The starting design is an antibody Fv set against the helices of a DUF1507 domain-containing protein from Lactobacillales.

Target: MNDSKTVGVLKKNADNIYQLILRQKEHLCLAQCPAFEEVIDTQLFGLSKQLDFAVQIGKIDEDKSHEILNHLEKALNEVYQESHEIIKKEKLNETTKTTD

Starting design: VH: QVQLPESGPRLVKPSETLSLTCSVSGESIFYIKRLWTWIRQHPGKGLEWIGNISFSGSANYSPSLKTRLTISIDTSKNQFYLRLNSATAADTAVYYCARAYIIGPLPGENFFYIDVWGQGTTVTVSS VL: DIVMTQSPLSLPVTPGEPASISCRSSQSLLFDDGYTLLDWYLQKPGQSPQLLIYLVSNRASGVPDRFSGSGSGTYFTLKISRVEAEDVGVYYCMQSLQSPATFGQGTKVEIK

Predicted complex (target, then binder):
Amino acid sequence: MNDSKTVGVLKKNADNIYQLILRQKEHLCLAQCPAFEEVIDTQLFGLSKQLDFAVQIGKIDEDKSHEILNHLEKALNEVYQESHEIIKKEKLNETTKTTD
Amino acid sequence: QVQLPESGPRLVKPSETLSLTCSVSGESIFYIKRLWTWIRQHPGKGLEWIGNISFSGSANYSPSLKTRLTISIDTSKNQFYLRLNSATAADTAVYYCARAYIIGPLPGENFFYIDVWGQGTTVTVSS
Amino acid sequence: DIVMTQSPLSLPVTPGEPASISCRSSQSLLFDDGYTLLDWYLQKPGQSPQLLIYLVSNRASGVPDRFSGSGSGTYFTLKISRVEAEDVGVYYCMQSLQSPATFGQGTKVEIK
């Protein structure tokens, strides 16, 4: 059984991580970016511990925990894909000049 | 100092399931740009990528093993697993777990490099 | 599958001299005008492999500057400017552009 208030709080916390990455999508790198990635990894680690706790005390089941994580992973993949397309377009604009 | 010790039975009979555990120490497996990876090395031969899994449980498999292979993850134990069904002598190898760093925007179609390797465990498939 | 072909497969060396290993891929390893997905690993005798070079030319942490990587497209080179005794082992190139990731056959470097 899944407690609706617990699920709501955990989904909000997952969304906060998503929003942090979304605000930085022009700056996400395809290779290692230690400073920013460390911030995101710290936030994800915190969420994982909140999910583990909620499962251990019976407020959510493991299926709900995996659902929240899977949803977040898919959302982050979309932001990284958009970031890649932005960076790709900026590189194309730098190599081509358009004048009227 | 991330360490990735492998464990499991060293002798497997033909047609049985080869099962291995990788215990991740020194960091959590809940990191966004990581792929938890299995690689094997046949006797006197080179390296073969088997598959990987992300923190969310999304896995990718080598096409040659896909019908027999399952990779899974248990985040509460900080472990990930290899199961290879219907083992044959051709599955005799040293098995490595490894950590890969994800390059690019698409973790499910992952580009990566492997930055940490386990010590390896030898699995023999014979009668 | 992308086939990775290394040359030579066996490389006897004298300490203090340079060494060079090549790796060819069956197709370009360039990803979307950005990154070339070619890495090098070293497996010393009796040890697990270790990352040496990633993305063609970047040395992994703790790797001496006598190691360098170069190349583009389908042809890549690992160079050791002055070979030391600790550099013996098998060197592998790897691509991760397409699943499955694939390794070269390995180049065994050993002291003459």

Numbering runs sequentially along each chain; binder residues are marked heavy or light. Heavy CDR-H1 lies along target Glu37 to Ser48, CDR-H2 meets target Leu44, Leu69, Asn70 and Glu73, and CDR-H3 and light CDR-L1 reach target His84 and residues around Leu30. All structures and binding effects here are computed, not measured. Each trial alters the parent, the best design so far.

Trial 1. Heavy Ile103, in CDR-H3, only grazes target Leu30. Does heavy I103Q help or hurt?

Result: It is predicted to help, and is carried forward. The glutamine finds no lasting contact, but heavy Arg34 gains a salt bridge to target Asp41, heavy Ile32 meets target Glu37, and heavy Pro105 moves from target His84 to Ile87. The benefit seems indirect, perhaps because a polar residue suits this exposed spot.

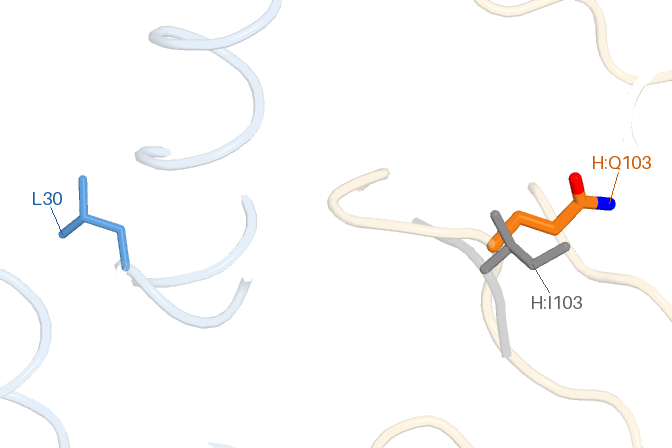
Heavy I103Q beside target Leu30, with the old side chain gray, the new one orange and target residues blue. Only one of the repeated predictions is pictured each time, with dashes for its possible hydrogen bonds; the description keeps to bonds found in a majority of the models.

Trial 2. Heavy Gly104, in CDR-H3, has no stable target contact in the parent. Would you expect heavy G104L to loosen the binder's hold?

Result: No, the modelled hold tightens, and the substitution stays. Leucine packs on target His84, which light Phe31 and Asp33 release. Heavy Pro105 leaves target Ile87 for Asn77 and Tyr80, adding a backbone hydrogen bond to Gln81. The added nonpolar surface probably helps seat the loop.

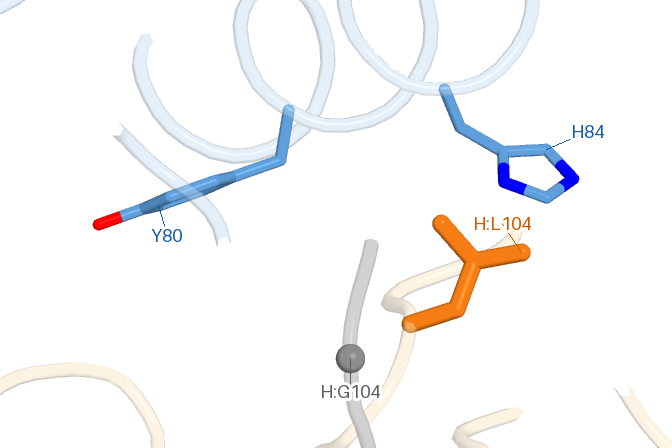
Heavy G104L with target Tyr80 and His84, the old binder overlaid on the new pose.

Trial 3. Heavy Tyr101, in CDR-H3, hydrogen-bonds to target Glu37. Claim: heavy Y101K binds better than the parent. Agree or disagree?

Result: Disagree; it is predicted to bind worse. Despite its complementary charge, lysine makes no steady contact. A rigid ring presumably positions a hydrogen-bond donor better than a flexible chain does.

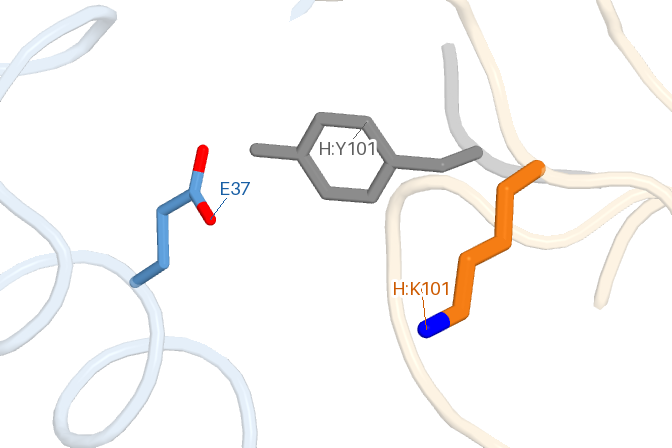
Heavy Y101K beside target Glu37.

Trial 4. What's the likely effect of heavy Y101N, replacing the same partner of target Glu37?

Result: A predicted loss in binding. Asparagine is probably too short to preserve the hydrogen bond. Elsewhere, heavy Ile32 gains packing on target Asp41, while light Asp32 stops packing on target Lys88.

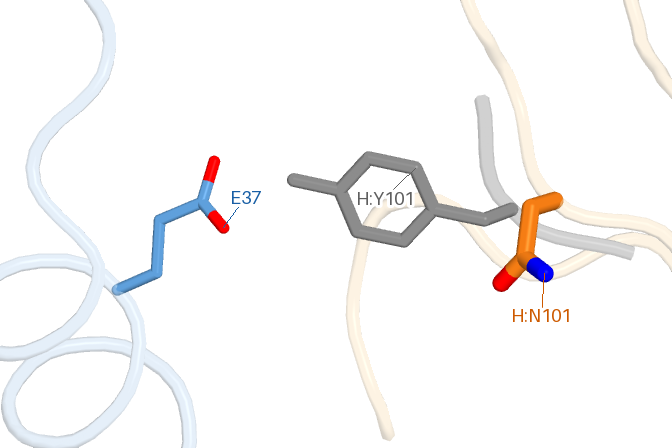
Heavy Y101N beside target Glu37.

Trial 5. Light Asp32, in CDR-L1, hydrogen-bonds to target His84 and rests against Lys88. Does light D32P help or hurt?

Result: It hurts predicted binding. Proline keeps neither contact, though light Asp33 moves against target Lys88. Losing a carboxylate beside these histidine and lysine side chains is the likely cost.

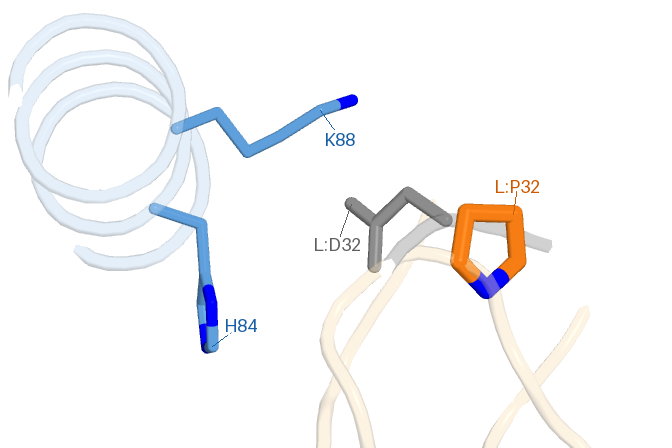
Light D32P with target His84 and Lys88.

Trial 6. Heavy Phe55, in CDR-H2, packs against target Leu44, Leu69 and Glu73. Would you expect heavy F55Y to loosen the hold?

Result: No, the computed hold tightens, and this becomes the parent. Tyrosine keeps the same partners, and heavy Arg34 gains a salt bridge to target Glu37. The ring still suits the leucines, but no new hydrogen bond explains the hydroxyl's advantage.

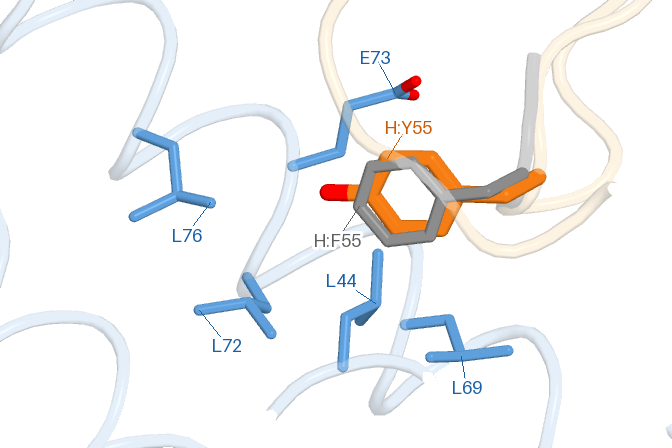
Heavy F55Y with target Leu44, Leu69, Leu72, Glu73 and Leu76.

Trial 7. Heavy Ser56, in CDR-H2, nestles against target Leu69, Asn70 and Glu73, hydrogen-bonding to Glu73 and making a backbone hydrogen bond with His66. Claim: heavy S56H binds better than the parent. Agree or disagree?

Result: Disagree; predicted binding is far worse, with no reliable placement on the target. The ring probably cannot fit so close to the helix.

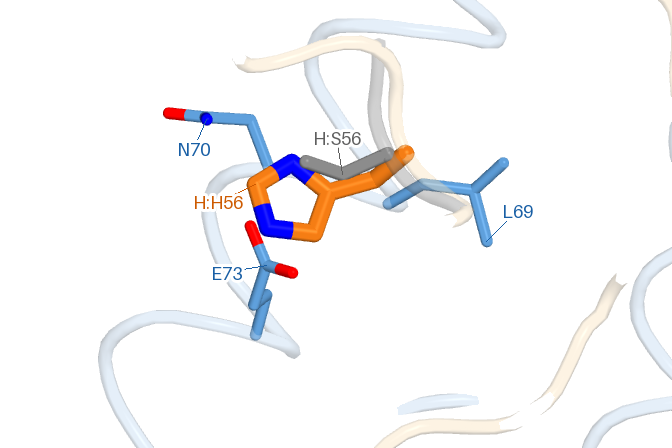
Heavy S56H overlaid on the parent's pose, with target Leu69, Asn70 and Glu73.

Trial 8. Heavy Lys33, in CDR-H1, lies against target Tyr80 in the parent. What's the likely effect of heavy K33V?

Result: A large predicted loss, leaving the binding mode uncertain. Short, branched valine may fail to reach the ring, and it removes positive charge near an acidic stretch of the target.

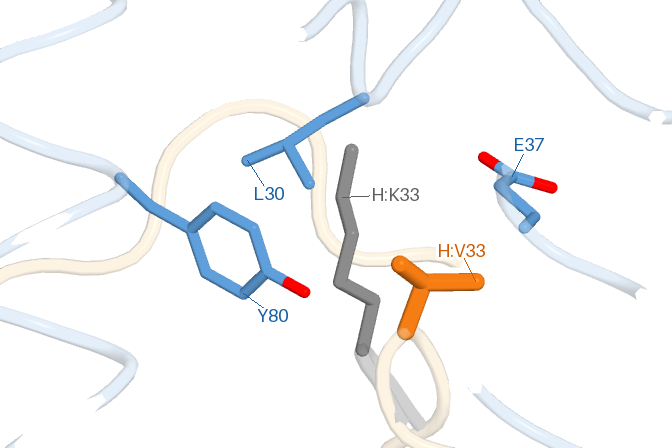
Heavy K33V with target Leu30, Glu37 and Tyr80.

Trial 9. Heavy Tyr55 covers target Leu44, Leu69 and Glu73. Does heavy Y55K help or hurt?

Result: It is predicted to hurt badly, and no convincing complex emerges. Lysine could in principle pair with target Glu73, but the leucines seem to need the broad ring that phenylalanine and tyrosine share.

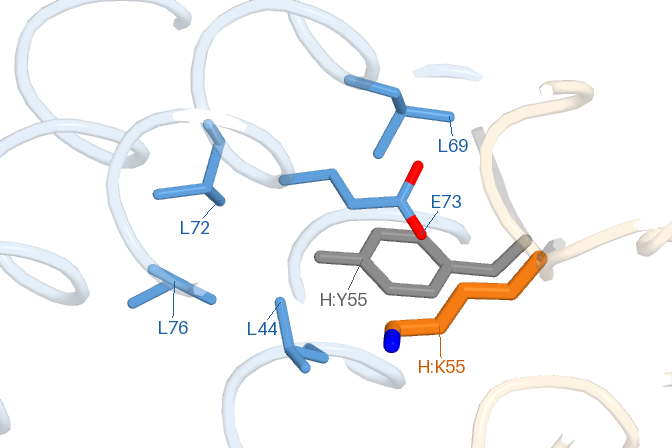
Heavy Y55K with target Leu44, Leu69, Leu72, Glu73 and Leu76.

Trial 10. Heavy Ser54, in CDR-H2, hydrogen-bonds to target Glu73. Would you expect heavy S54H to loosen the hold?

Result: Yes, the modelled hold loosens greatly, and the binder's position becomes unclear. Histidine can donate a hydrogen bond too, but is probably too bulky to do so here.

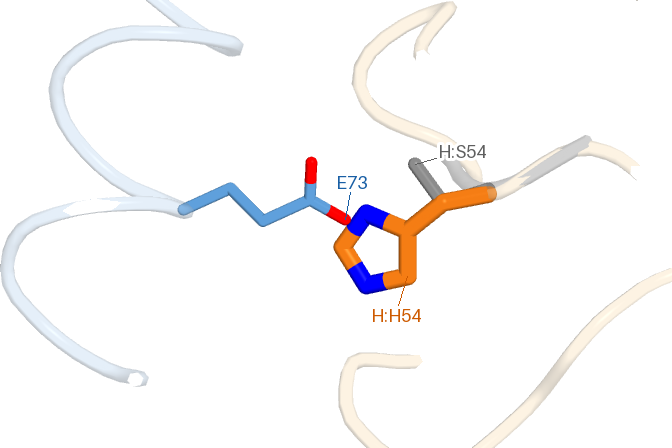
Heavy S54H overlaid on the parent's pose, with target Glu73.

Trial 11. Heavy Ser56 contacts target His66, Leu69, Asn70 and Glu73. Claim: heavy S56M binds better than the parent. Agree or disagree?

Result: Disagree; it is computed to bind much worse, without a trustworthy pose. Flexible methionine and rigid histidine both outsize serine and lack its hydroxyl, suggesting a tight, polar site.

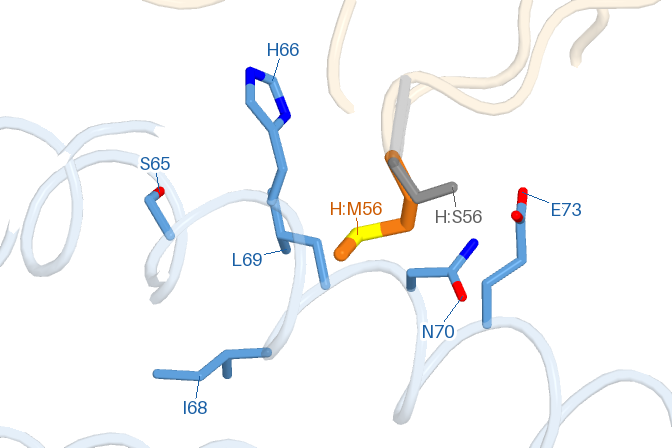
Heavy S56M overlaid on the parent's pose, with target Ser65, His66, Ile68, Leu69, Asn70 and Glu73.

Trial 12. Heavy Leu104 packs against target His84. What's the likely effect of heavy L104I?

Result: A loss in predicted binding. Isoleucine still touches target His84, so the contacts do not explain it. Branching nearer the backbone may suit the loop less well.

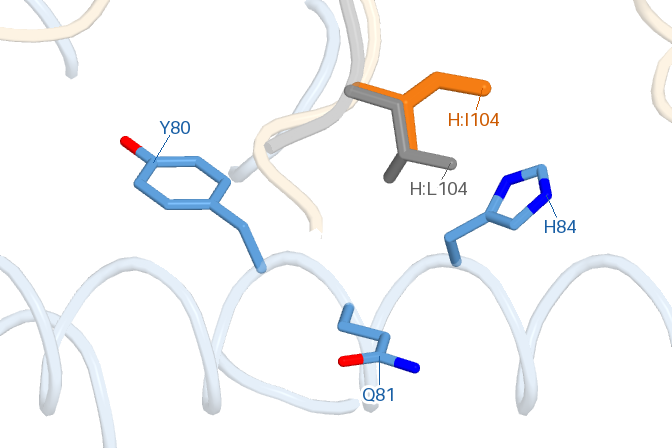
Heavy L104I with target Tyr80, Gln81 and His84.

Trial 13. Heavy Pro105, in CDR-H3, sits on target Asn77 and Tyr80 and makes a backbone hydrogen bond with Gln81. Does heavy P105G help or hurt?

Result: It hurts predicted binding severely. Glycine merely brushes target Asn77 and Tyr80, and heavy Arg34 loses both salt bridges. Heavy Ile32 shifts from target Glu37 to Leu44, and heavy Leu106 meets target His84. Proline likely supplies both packing surface and loop stiffness.

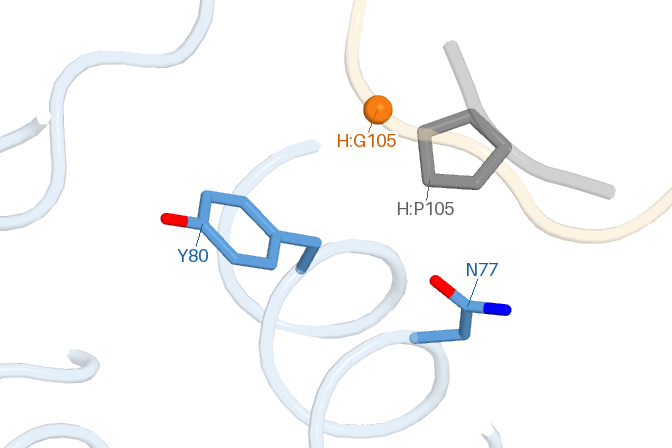
Heavy P105G with target Asn77 and Tyr80.

Trial 14. Heavy Ile32, in CDR-H1, fits against target Glu37, Ile40 and Tyr80, with a backbone hydrogen bond to Asp41. Would you expect heavy I32Y to loosen the hold?

Result: Yes, the predicted hold is far weaker, and no dependable arrangement is found. Tyrosine probably overfills the space between the helices.

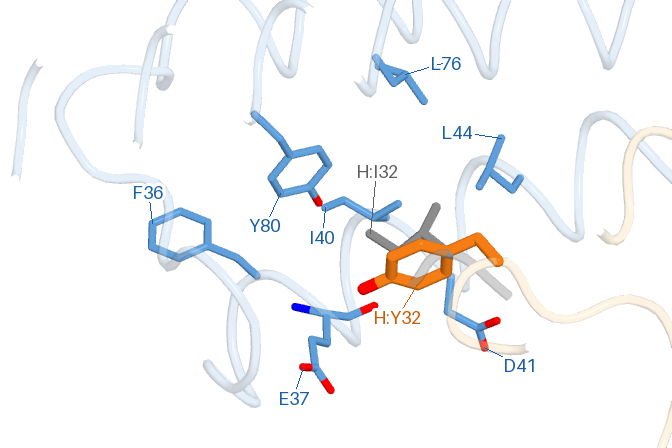
Heavy I32Y with target Phe36, Glu37, Ile40, Asp41, Leu44, Leu76 and Tyr80.

Trial 15. Light Tyr35, in CDR-L1, packs against target His84 in the parent. Claim: light Y35R binds better than the parent. Agree or disagree?

Result: Disagree; modelled binding is far worse. Arginine hardly reaches target His84, which light Asp33 now touches. Heavy Ile32 loses target Glu37, and heavy Arg34 loses its bridge to Asp41. A neutral ring probably suits the histidine better than a positive charge near target Lys88.

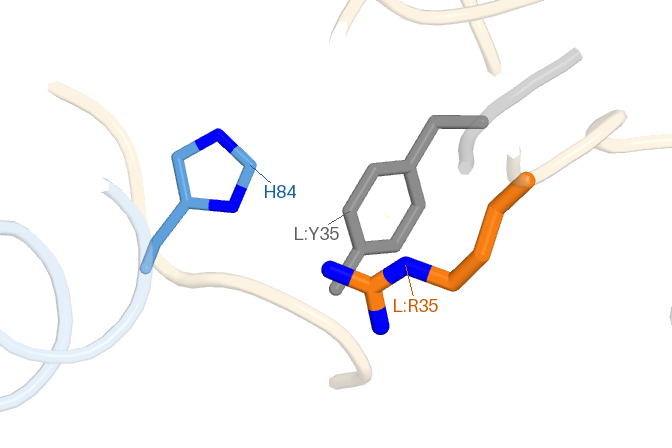
Light Y35R beside target His84.

The best design carries heavy F55Y/I103Q/G104L. It is predicted to bind far better than the start, with a confidently modelled interface.

Final design: VH: QVQLPESGPRLVKPSETLSLTCSVSGESIFYIKRLWTWIRQHPGKGLEWIGNISYSGSANYSPSLKTRLTISIDTSKNQFYLRLNSATAADTAVYYCARAYIQLPLPGENFFYIDVWGQGTTVTVSS VL: DIVMTQSPLSLPVTPGEPASISCRSSQSLLFDDGYTLLDWYLQKPGQSPQLLIYLVSNRASGVPDRFSGSGSGTYFTLKISRVEAEDVGVYYCMQSLQSPATFGQGTKVEIK

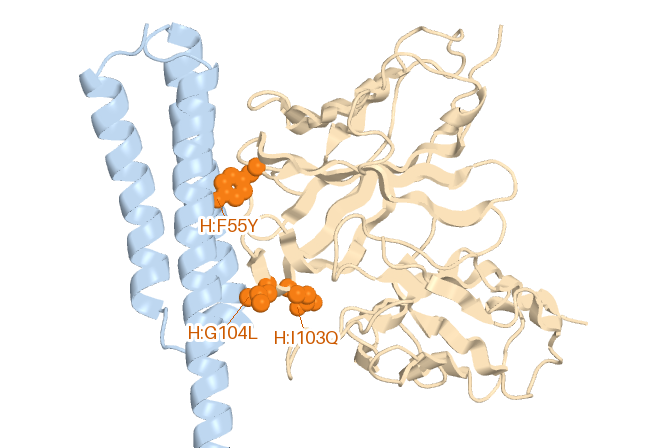
The whole final complex, with the target pale blue, the binder pale orange and side chains that differ from the start as orange spheres.

The predictions favor an aromatic ring at heavy 55, preferably tyrosine, over target Leu44 and Leu69, flanked by small serines at heavy 54 and 56 that bond to target Glu73. Target Glu37 and Asp41 are served by heavy Arg34 and Tyr101, and target Tyr80 by compact heavy Ile32, long Lys33 and rigid Pro105. Around target His84 and Lys88, they favor heavy Leu104, aromatic light Tyr35 and acidic light Asp32, while heavy 103 does better as glutamine than isoleucine.

They disfavor added bulk at heavy 32, 54 or 56, shortening heavy 33 or 101, isoleucine at heavy 104, glycine at heavy 105 and proline at light 32. Trading an interface tyrosine for a positive charge lowers predicted binding wherever it is tried, even beside a glutamate.